# Nanobody Recognition of a RelE/ParE Family Toxin

The target, a type II toxin-antitoxin system RelE/ParE family toxin from Opitutaceae: MTGKPVVALAIVSEDVQNAYDYFSARLPEGGDRFLDRYFETTDRIAINPWSYPVKFDDYHRALIPRSDFAIYYFQEKTRSVVVAVIHARRNPRLILNLARGRR

The starting binder, a 124-residue nanobody: QVQLVESGGGLVQPGGSLRLSCAASGFTVSDYNMAWFRQAPGKEREGVSWLFGGEGIFTYVDSVKDRFTISRHNANNTVYLQMNMLKPEDTAIYYCAAKARRNAGTGAKYFQYWGQGTQVTVSS

Here is the predicted structure of the unmutated complex.
């Protein structure tokens, strides 16, 4: 696969941990399946970062299938940067403030 | 050939710190999912911390959060585990493990490559 590589801010590891724990508590191997879907989604971002719509400022939102979580990312010249992984139905104003604060 | 060699284990007092190293050869650590596992006497091997591929996502088991930090140095193809505020219950043989990125499973059964382990003993 070619394209623009995807990286994540260090704080995003906490977001991913929270989602992993959430699904692990509810379903057998739920956390591992969530990670598979997360990486499938970031692979699609890497192939074409324009595959997902811009929702706020320069932040794109990619919905992670069957999870109710979304990846928020912005583009740099040579890479895409994941800034948050949070529940898709969170208040948009809170999401924007969170993303801005992490950048 | 794929090889993982752990070092940095030893005896330390409670509250102390150790830094484990896992030198990898035969593959590039940033292309793989890397993990630390540990096995205490009489217990099953358990995951401690994971570092996932090129994105740099990392996770920890609850008991070590805020005390342990996983990292990697691509230039020397080495993964580290910084262990702070060590407790007697952290006493175990620590193993470095690796698997291909496509499989996201976190349990030991999903890991293909293993080091021989390094002993960490936390003695009160």

The site was largely helical, with hydrophobic target residues (V12, V16, L35, Y38, F39) near a series of acidic ones (D21, E29, D32, D36, D43). The nanobody approached with CDR2, adjoining framework and CDR3. Residues are numbered sequentially, not by an antibody scheme.

All structures and binding effects described here were computed, not measured. Each mutant was built from, and compared with, the running best, initially the starting binder.

## 1. F58→D and T106→N

F58 in CDR2 lay against target A10 and S13, its backbone hydrogen-bonded to S13. T106 in CDR3 hydrogen-bonded to target Y20 and D32. The predicted outcome of replacing both was a steep decline in binding. No reliable pose emerged. Lost packing or disturbed hydrogen bonds could be responsible, but the substitutions could not be separated.

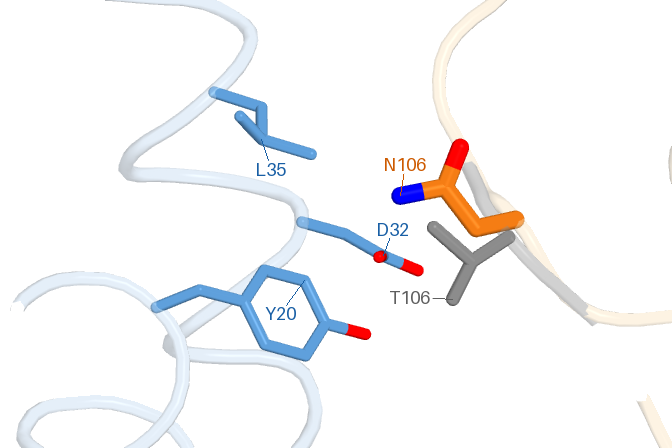
T106→N overlaid on the earlier pose near target Y20, D32 and L35, with the old side chain gray, the new one orange and target residues blue. The close-ups each come from a single predicted structure, whose polar contacts are dashed; the description keeps to bonds found in a majority of the models.

## 2. N103→R and Y110→D

In CDR3, N103 grazed target D36, and Y110 hydrogen-bonded to target E29. This pair hurt predicted binding badly. The complex could not be modelled with confidence, although an aspartate near E29 would plausibly be repelled.

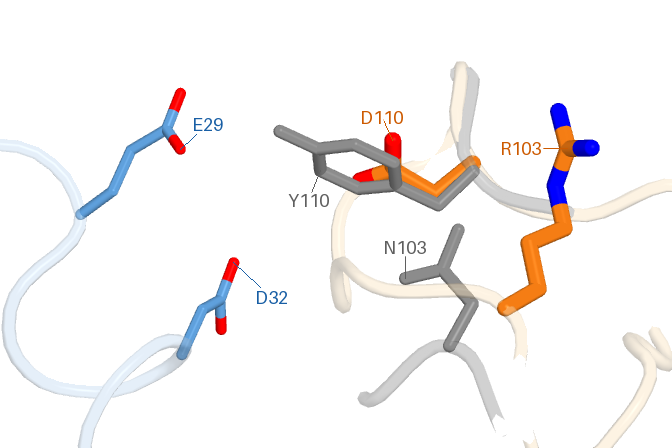
Y110→D and N103→R overlaid on the earlier pose, with target E29 and D32.

## 3. F58→L

The F58 ring rested on target A10 and S13. Leucine, placed here in the running best, shifted predicted binding unfavorably. The backbone bond to S13 survived, but the packing vanished, and binder A104 lost its contact with target L35 and its bond to D36. Leucine apparently offered nothing to replace the ring's contacts.

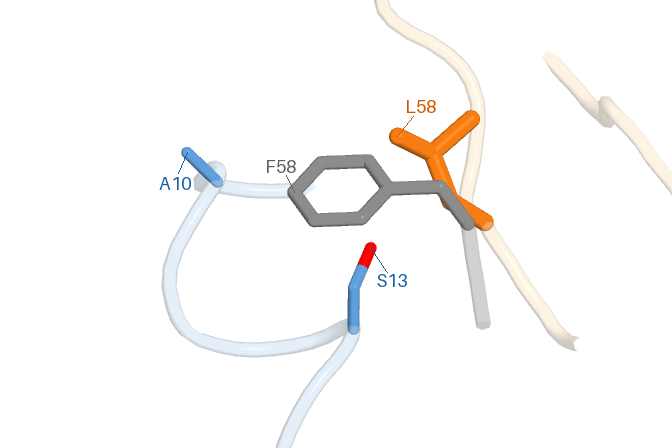
F58→L beside target A10 and S13.

## 4. F58→L and R102→K

The same replacement of the ring on target A10 and S13 was paired with one at R102, a CDR3 residue that brushed target D36. With both, predicted binding weakened. K102 only skimmed target D43. Binder I57 gained packing on target F39, but binder T59, A104 and T106 each lost an interaction. F58→L alone may account for the decline.

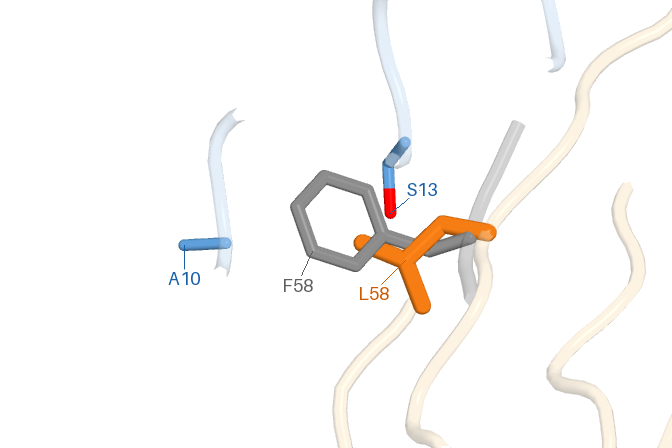
F58→L in the double mutant, with target A10 and S13.

## 5. A104→S and T106→V

A104 nestled against target L35, D36 and F39, while T106 bonded to target Y20 and D32. The computed result was a large loss of binding, with no dependable pose. Serine brought a hydroxyl to a partly hydrophobic patch and valine removed one from a polar site, so either could have been a mismatch.

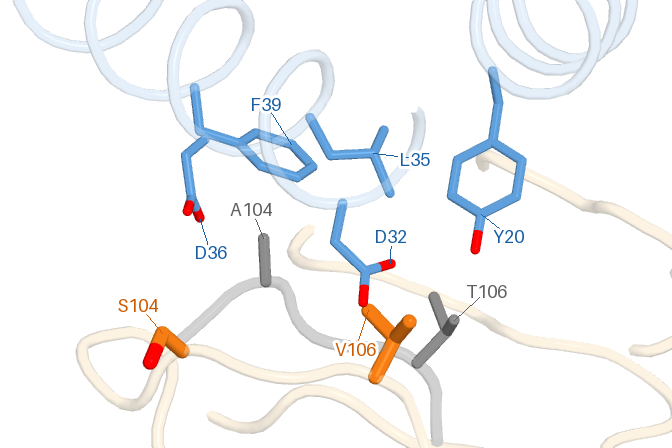
T106→V and A104→S overlaid on the earlier pose, with target Y20, D32, L35, D36 and F39.

## 6. G56→V and I57→L

In CDR2, G56 lay at the edge of target S13, and I57 fitted among target A8, V12, V16 and Y38. These substitutions greatly harmed predicted binding, and the mutant's placement was uncertain. Valine restricts the backbone and leucine branches differently from isoleucine, either of which might spoil a close fit.

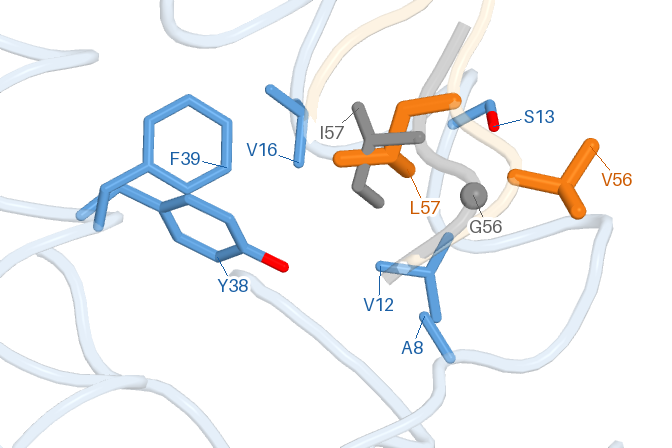
I57→L and G56→V near target V12, S13, V16 and Y38.

## 7. T59→D

T59 in CDR2 leaned on target Q17. Introducing aspartate shifted predicted binding sharply downward. No trustworthy pose remained. With binder D62 already close to target D21, further negative charge in this region was probably unwelcome.

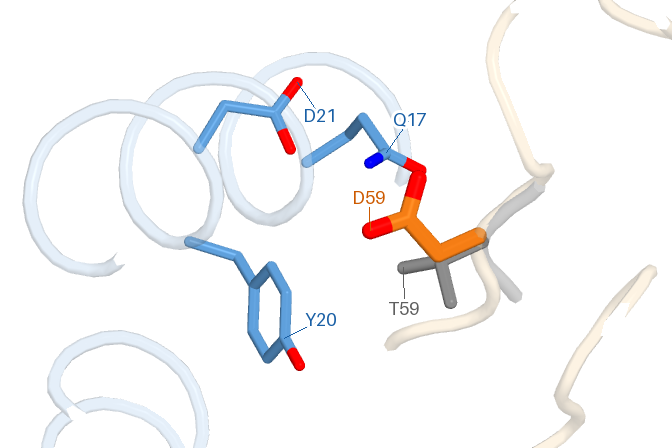
T59→D overlaid on the earlier pose near target Q17, Y20 and D21.

## 8. K109→Y and Y110→D

K109 in CDR3 made glancing contact with target E29, to which Y110 was hydrogen-bonded. With these substitutions, predicted binding weakened greatly, and no convincing pose was found. Removing a positive charge and adding a negative one likely suited this acidic region poorly.

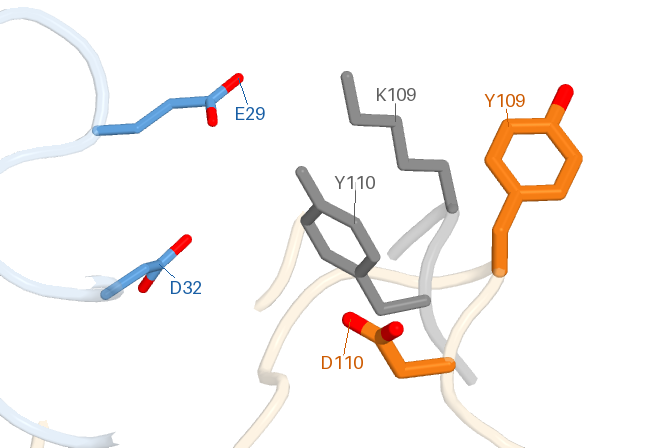
Y110→D and K109→Y, with target E29 and D32.

## 9. G105→A and Y110→L

G105 in CDR3 just reached target D32, and Y110 bonded to target E29. The predicted outcome was a decline. A105 grazed target D36, and L110 found no stable partner. Binder T106 lost its hold on target Y20, and binder T59 left target Q17, suggesting a displacement that extended beyond the substituted sites.

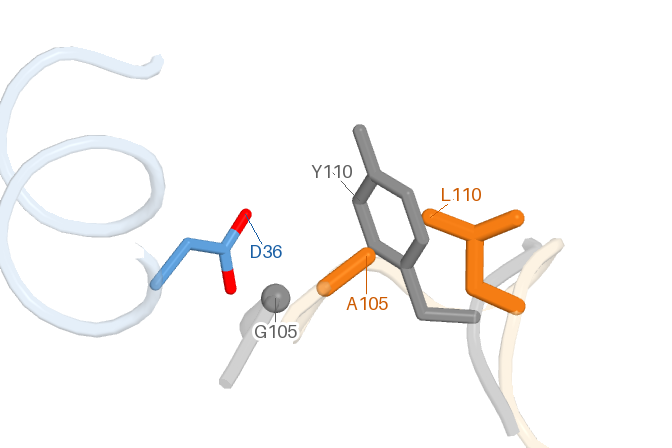
Y110→L and G105→A near target D36, with the earlier binder overlaid on the new pose.

## 10. G56→H and T59→S

G56 bordered target S13, and T59 packed against target Q17. This combination severely hurt predicted binding and left the pose unresolved. Added bulk at 56, the loss of threonine's methyl group, or both may have contributed.

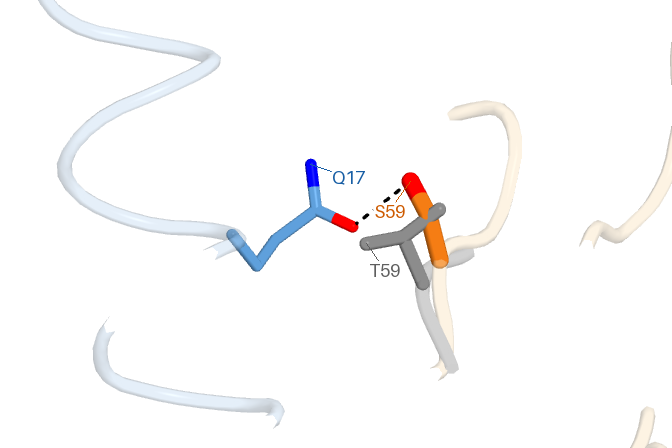
T59→S beside target Q17.

## 11. R101→Y

R101 in CDR3 formed a salt bridge with target D43. Tyrosine at this position shifted predicted binding favorably, and the mutant became the running best. Y101 made no lasting target contact, but neighboring R102 took over the bridge, while binder Y110 lost its bond to target E29. The benefit was probably indirect, perhaps a loop arrangement that presented R102 well.

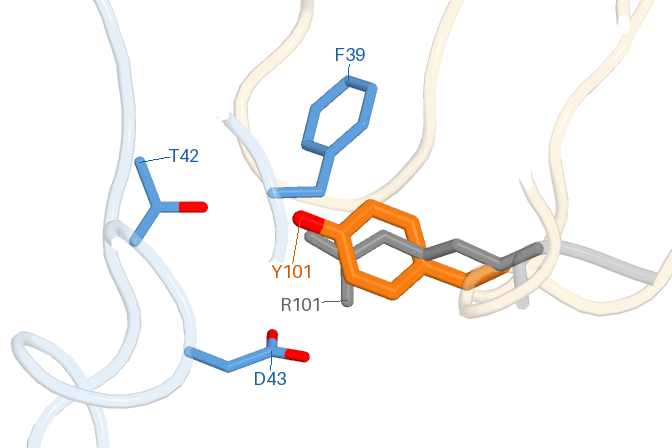
R101→Y near target F39, T42 and D43.

## 12. G56→H

G56 had only marginal contact with target S13. With histidine alone, predicted binding weakened. H56 remained just as peripheral, and binder T106 lost its backbone bond to target D32. Glycine may allow a CDR2 turn that larger residues strain.

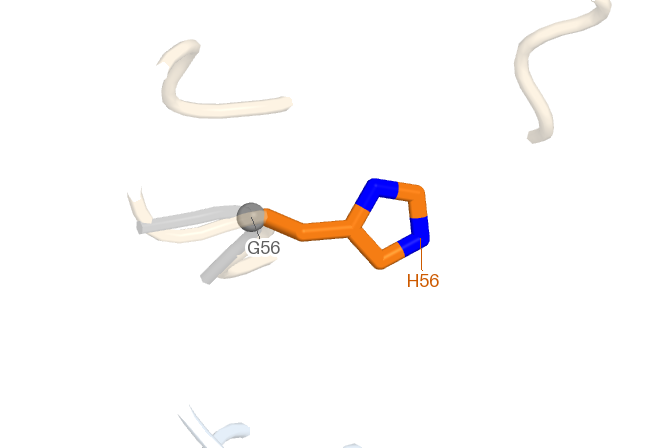
G56→H, with no target residue close enough to be drawn.

## 13. F58→K and N103→Y

F58 still covered target A10 and S13, whereas N103 now had no consistent partner. The computed outcome was an improvement, and both substitutions were carried forward. K58 retained only the backbone bond to S13. Y103 packed on target D36 and E40, and binder R102 gained contact with target F39, although binder A104 lost its packing on D36. New CDR3 contacts or lysine's charge may have outweighed the missing ring, but neither substitution was tested alone.

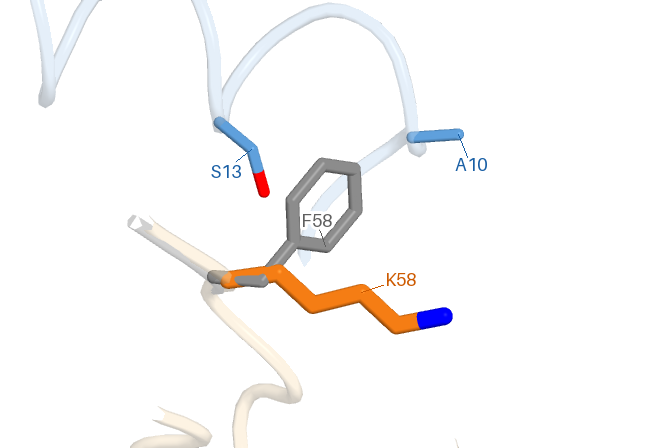
F58→K beside target A10 and S13.

## 14. F52→Y and G56→L

F52 in CDR2 sat on target L35 and F39, and G56 skirted target S13. The pair greatly harmed predicted binding. The new residues kept the same partners, so the contacts did not explain the loss. A hydroxyl near hydrophobic residues and a strained turn were both possible causes.

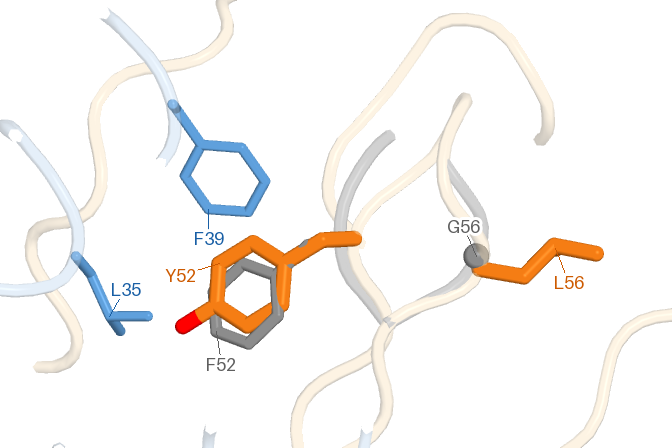
F52→Y and G56→L, with target L35 and F39.

## 15. I57→L and G105→M

I57 now packed on target V12 and V16, and G105 brushed target D32. These substitutions, placed in the running best, shifted predicted binding steeply downward. No credible pose resulted. Both mutants containing I57→L fared this way, hinting at a need for isoleucine's shape, though each carried a second substitution.

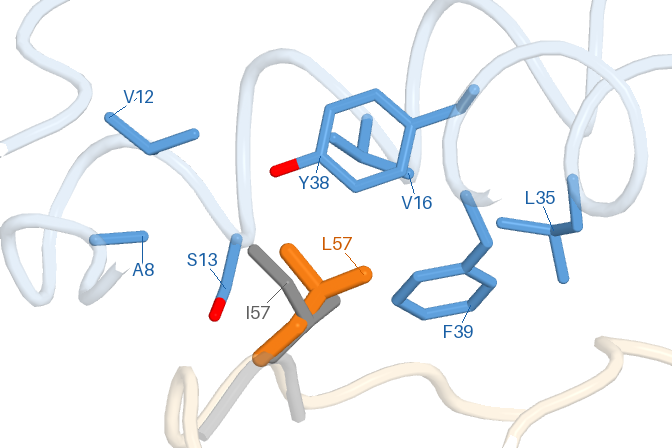
I57→L among target V12, V16, L35, Y38 and F39.

## 16. A104→R and Y110→L

The A104 backbone bonded to target D36, while Y110 lightly touched target E29 and D32. With both replaced, predicted binding weakened greatly. R104 lost the bond and merely grazed D36, and L110 had no steady contact. Packing on target F39 was gained by binder I57 and lost by binder R102. Arginine may have been too large for this position despite its complementary charge.

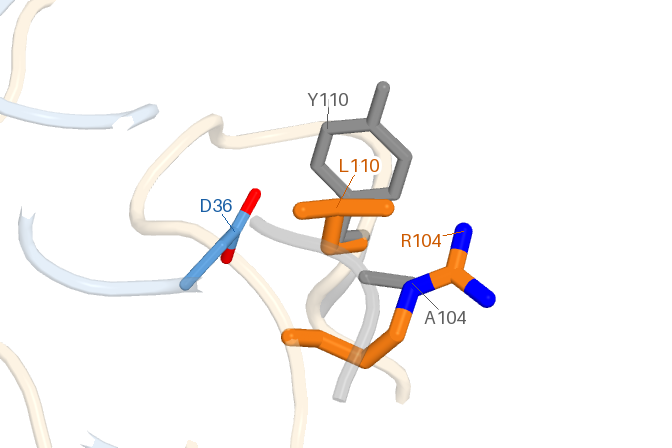
A104→R and Y110→L near target D36, with the earlier binder overlaid on the new pose.

## 17. R102→V

R102 packed on target F39 and formed the salt bridge with target D43. The predicted result of this single substitution was a large decline, with no secure pose. Valine has neither the reach nor the charge to pair with D43, and R101 was no longer present to stand in.

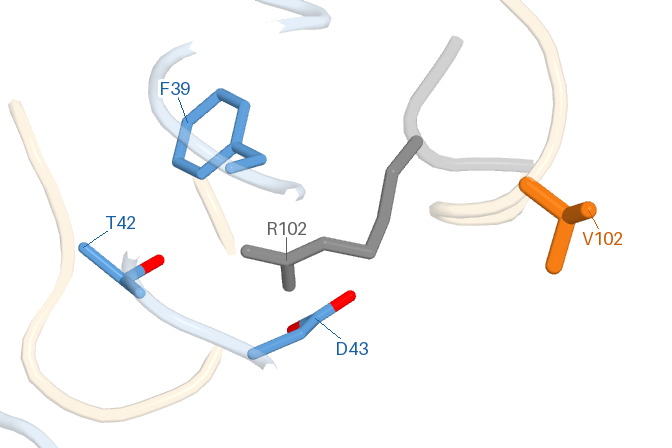
R102→V overlaid on the earlier pose near target F39, T42 and D43.

## 18. E55→Q and G105→R

E55 in CDR2 packed on target V6, F39 and T42, and hydrogen-bonded to T42 and the A8 backbone. G105 lay beside target D32. The pair helped predicted binding, and both substitutions were kept.

Q55 lost the A8 bond but added packing and a hydrogen bond with target Y38. R105 lay along D32 and formed salt bridges with target E29 and D36. Binder I57 and A104 gained packing on target F39, and A104 also on L35, while binder Y103 left target E40. Removing an acid near target D43 and adding a base among other acids both plausibly helped, in unknown proportions.

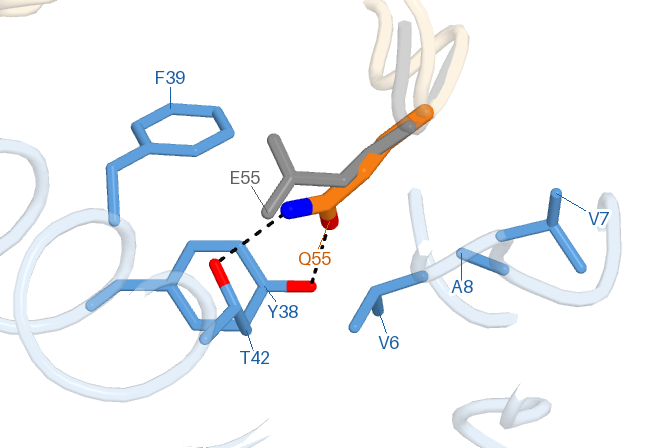
E55→Q among target V6, A8, Y38, F39 and T42.

## What the target favored

The best design overall was mutant 18, carrying E55→Q, F58→K, R101→Y, N103→Y and G105→R. Its interface was modelled with confidence, and its predicted binding far exceeded that of the starting binder.

Its sequence: QVQLVESGGGLVQPGGSLRLSCAASGFTVSDYNMAWFRQAPGKEREGVSWLFGGQGIKTYVDSVKDRFTISRHNANNTVYLQMNMLKPEDTAIYYCAAKAYRYARTGAKYFQYWGQGTQVTVSS

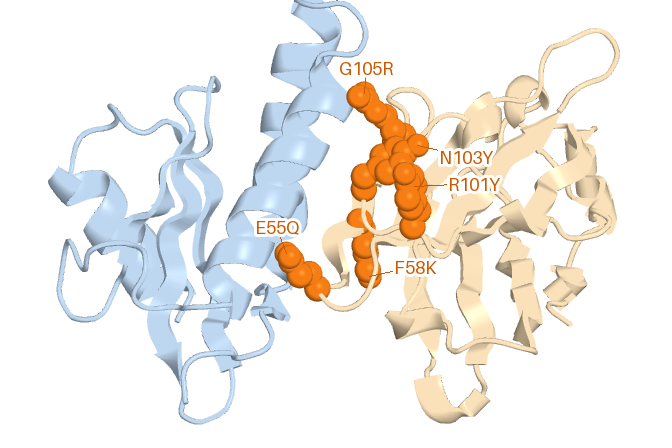
The final complex, with the target pale blue, the binder pale orange and side chains that differ from the start as orange spheres.

The predictions favored a hydrophobic center with well-placed positive charges around it. Binder F52, I57 and the small A104 covered target V12, V16, L35 and F39, while a neutral amide at 55 bonded to target Y38 and T42. Arginines at 102 and 105 met target D43 and the E29/D36 pair, and framework K65 paired with target D21. Threonine suited 106, bonding to target Y20 and D32, and 59, resting on target Q17. The binder backbone at 58, 60 and 104 held target S13, Q17 and D36.

The predictions disfavored replacing G56, leucine at 58, aspartate at 59 and a short, uncharged residue at 102. On the weaker evidence of paired substitutions, they also argued against leucine at 57, serine or arginine at 104, and aspartate or leucine at 110. Positive charge was favored where it could reach a target acid without disturbing the packing and backbone bonds nearby.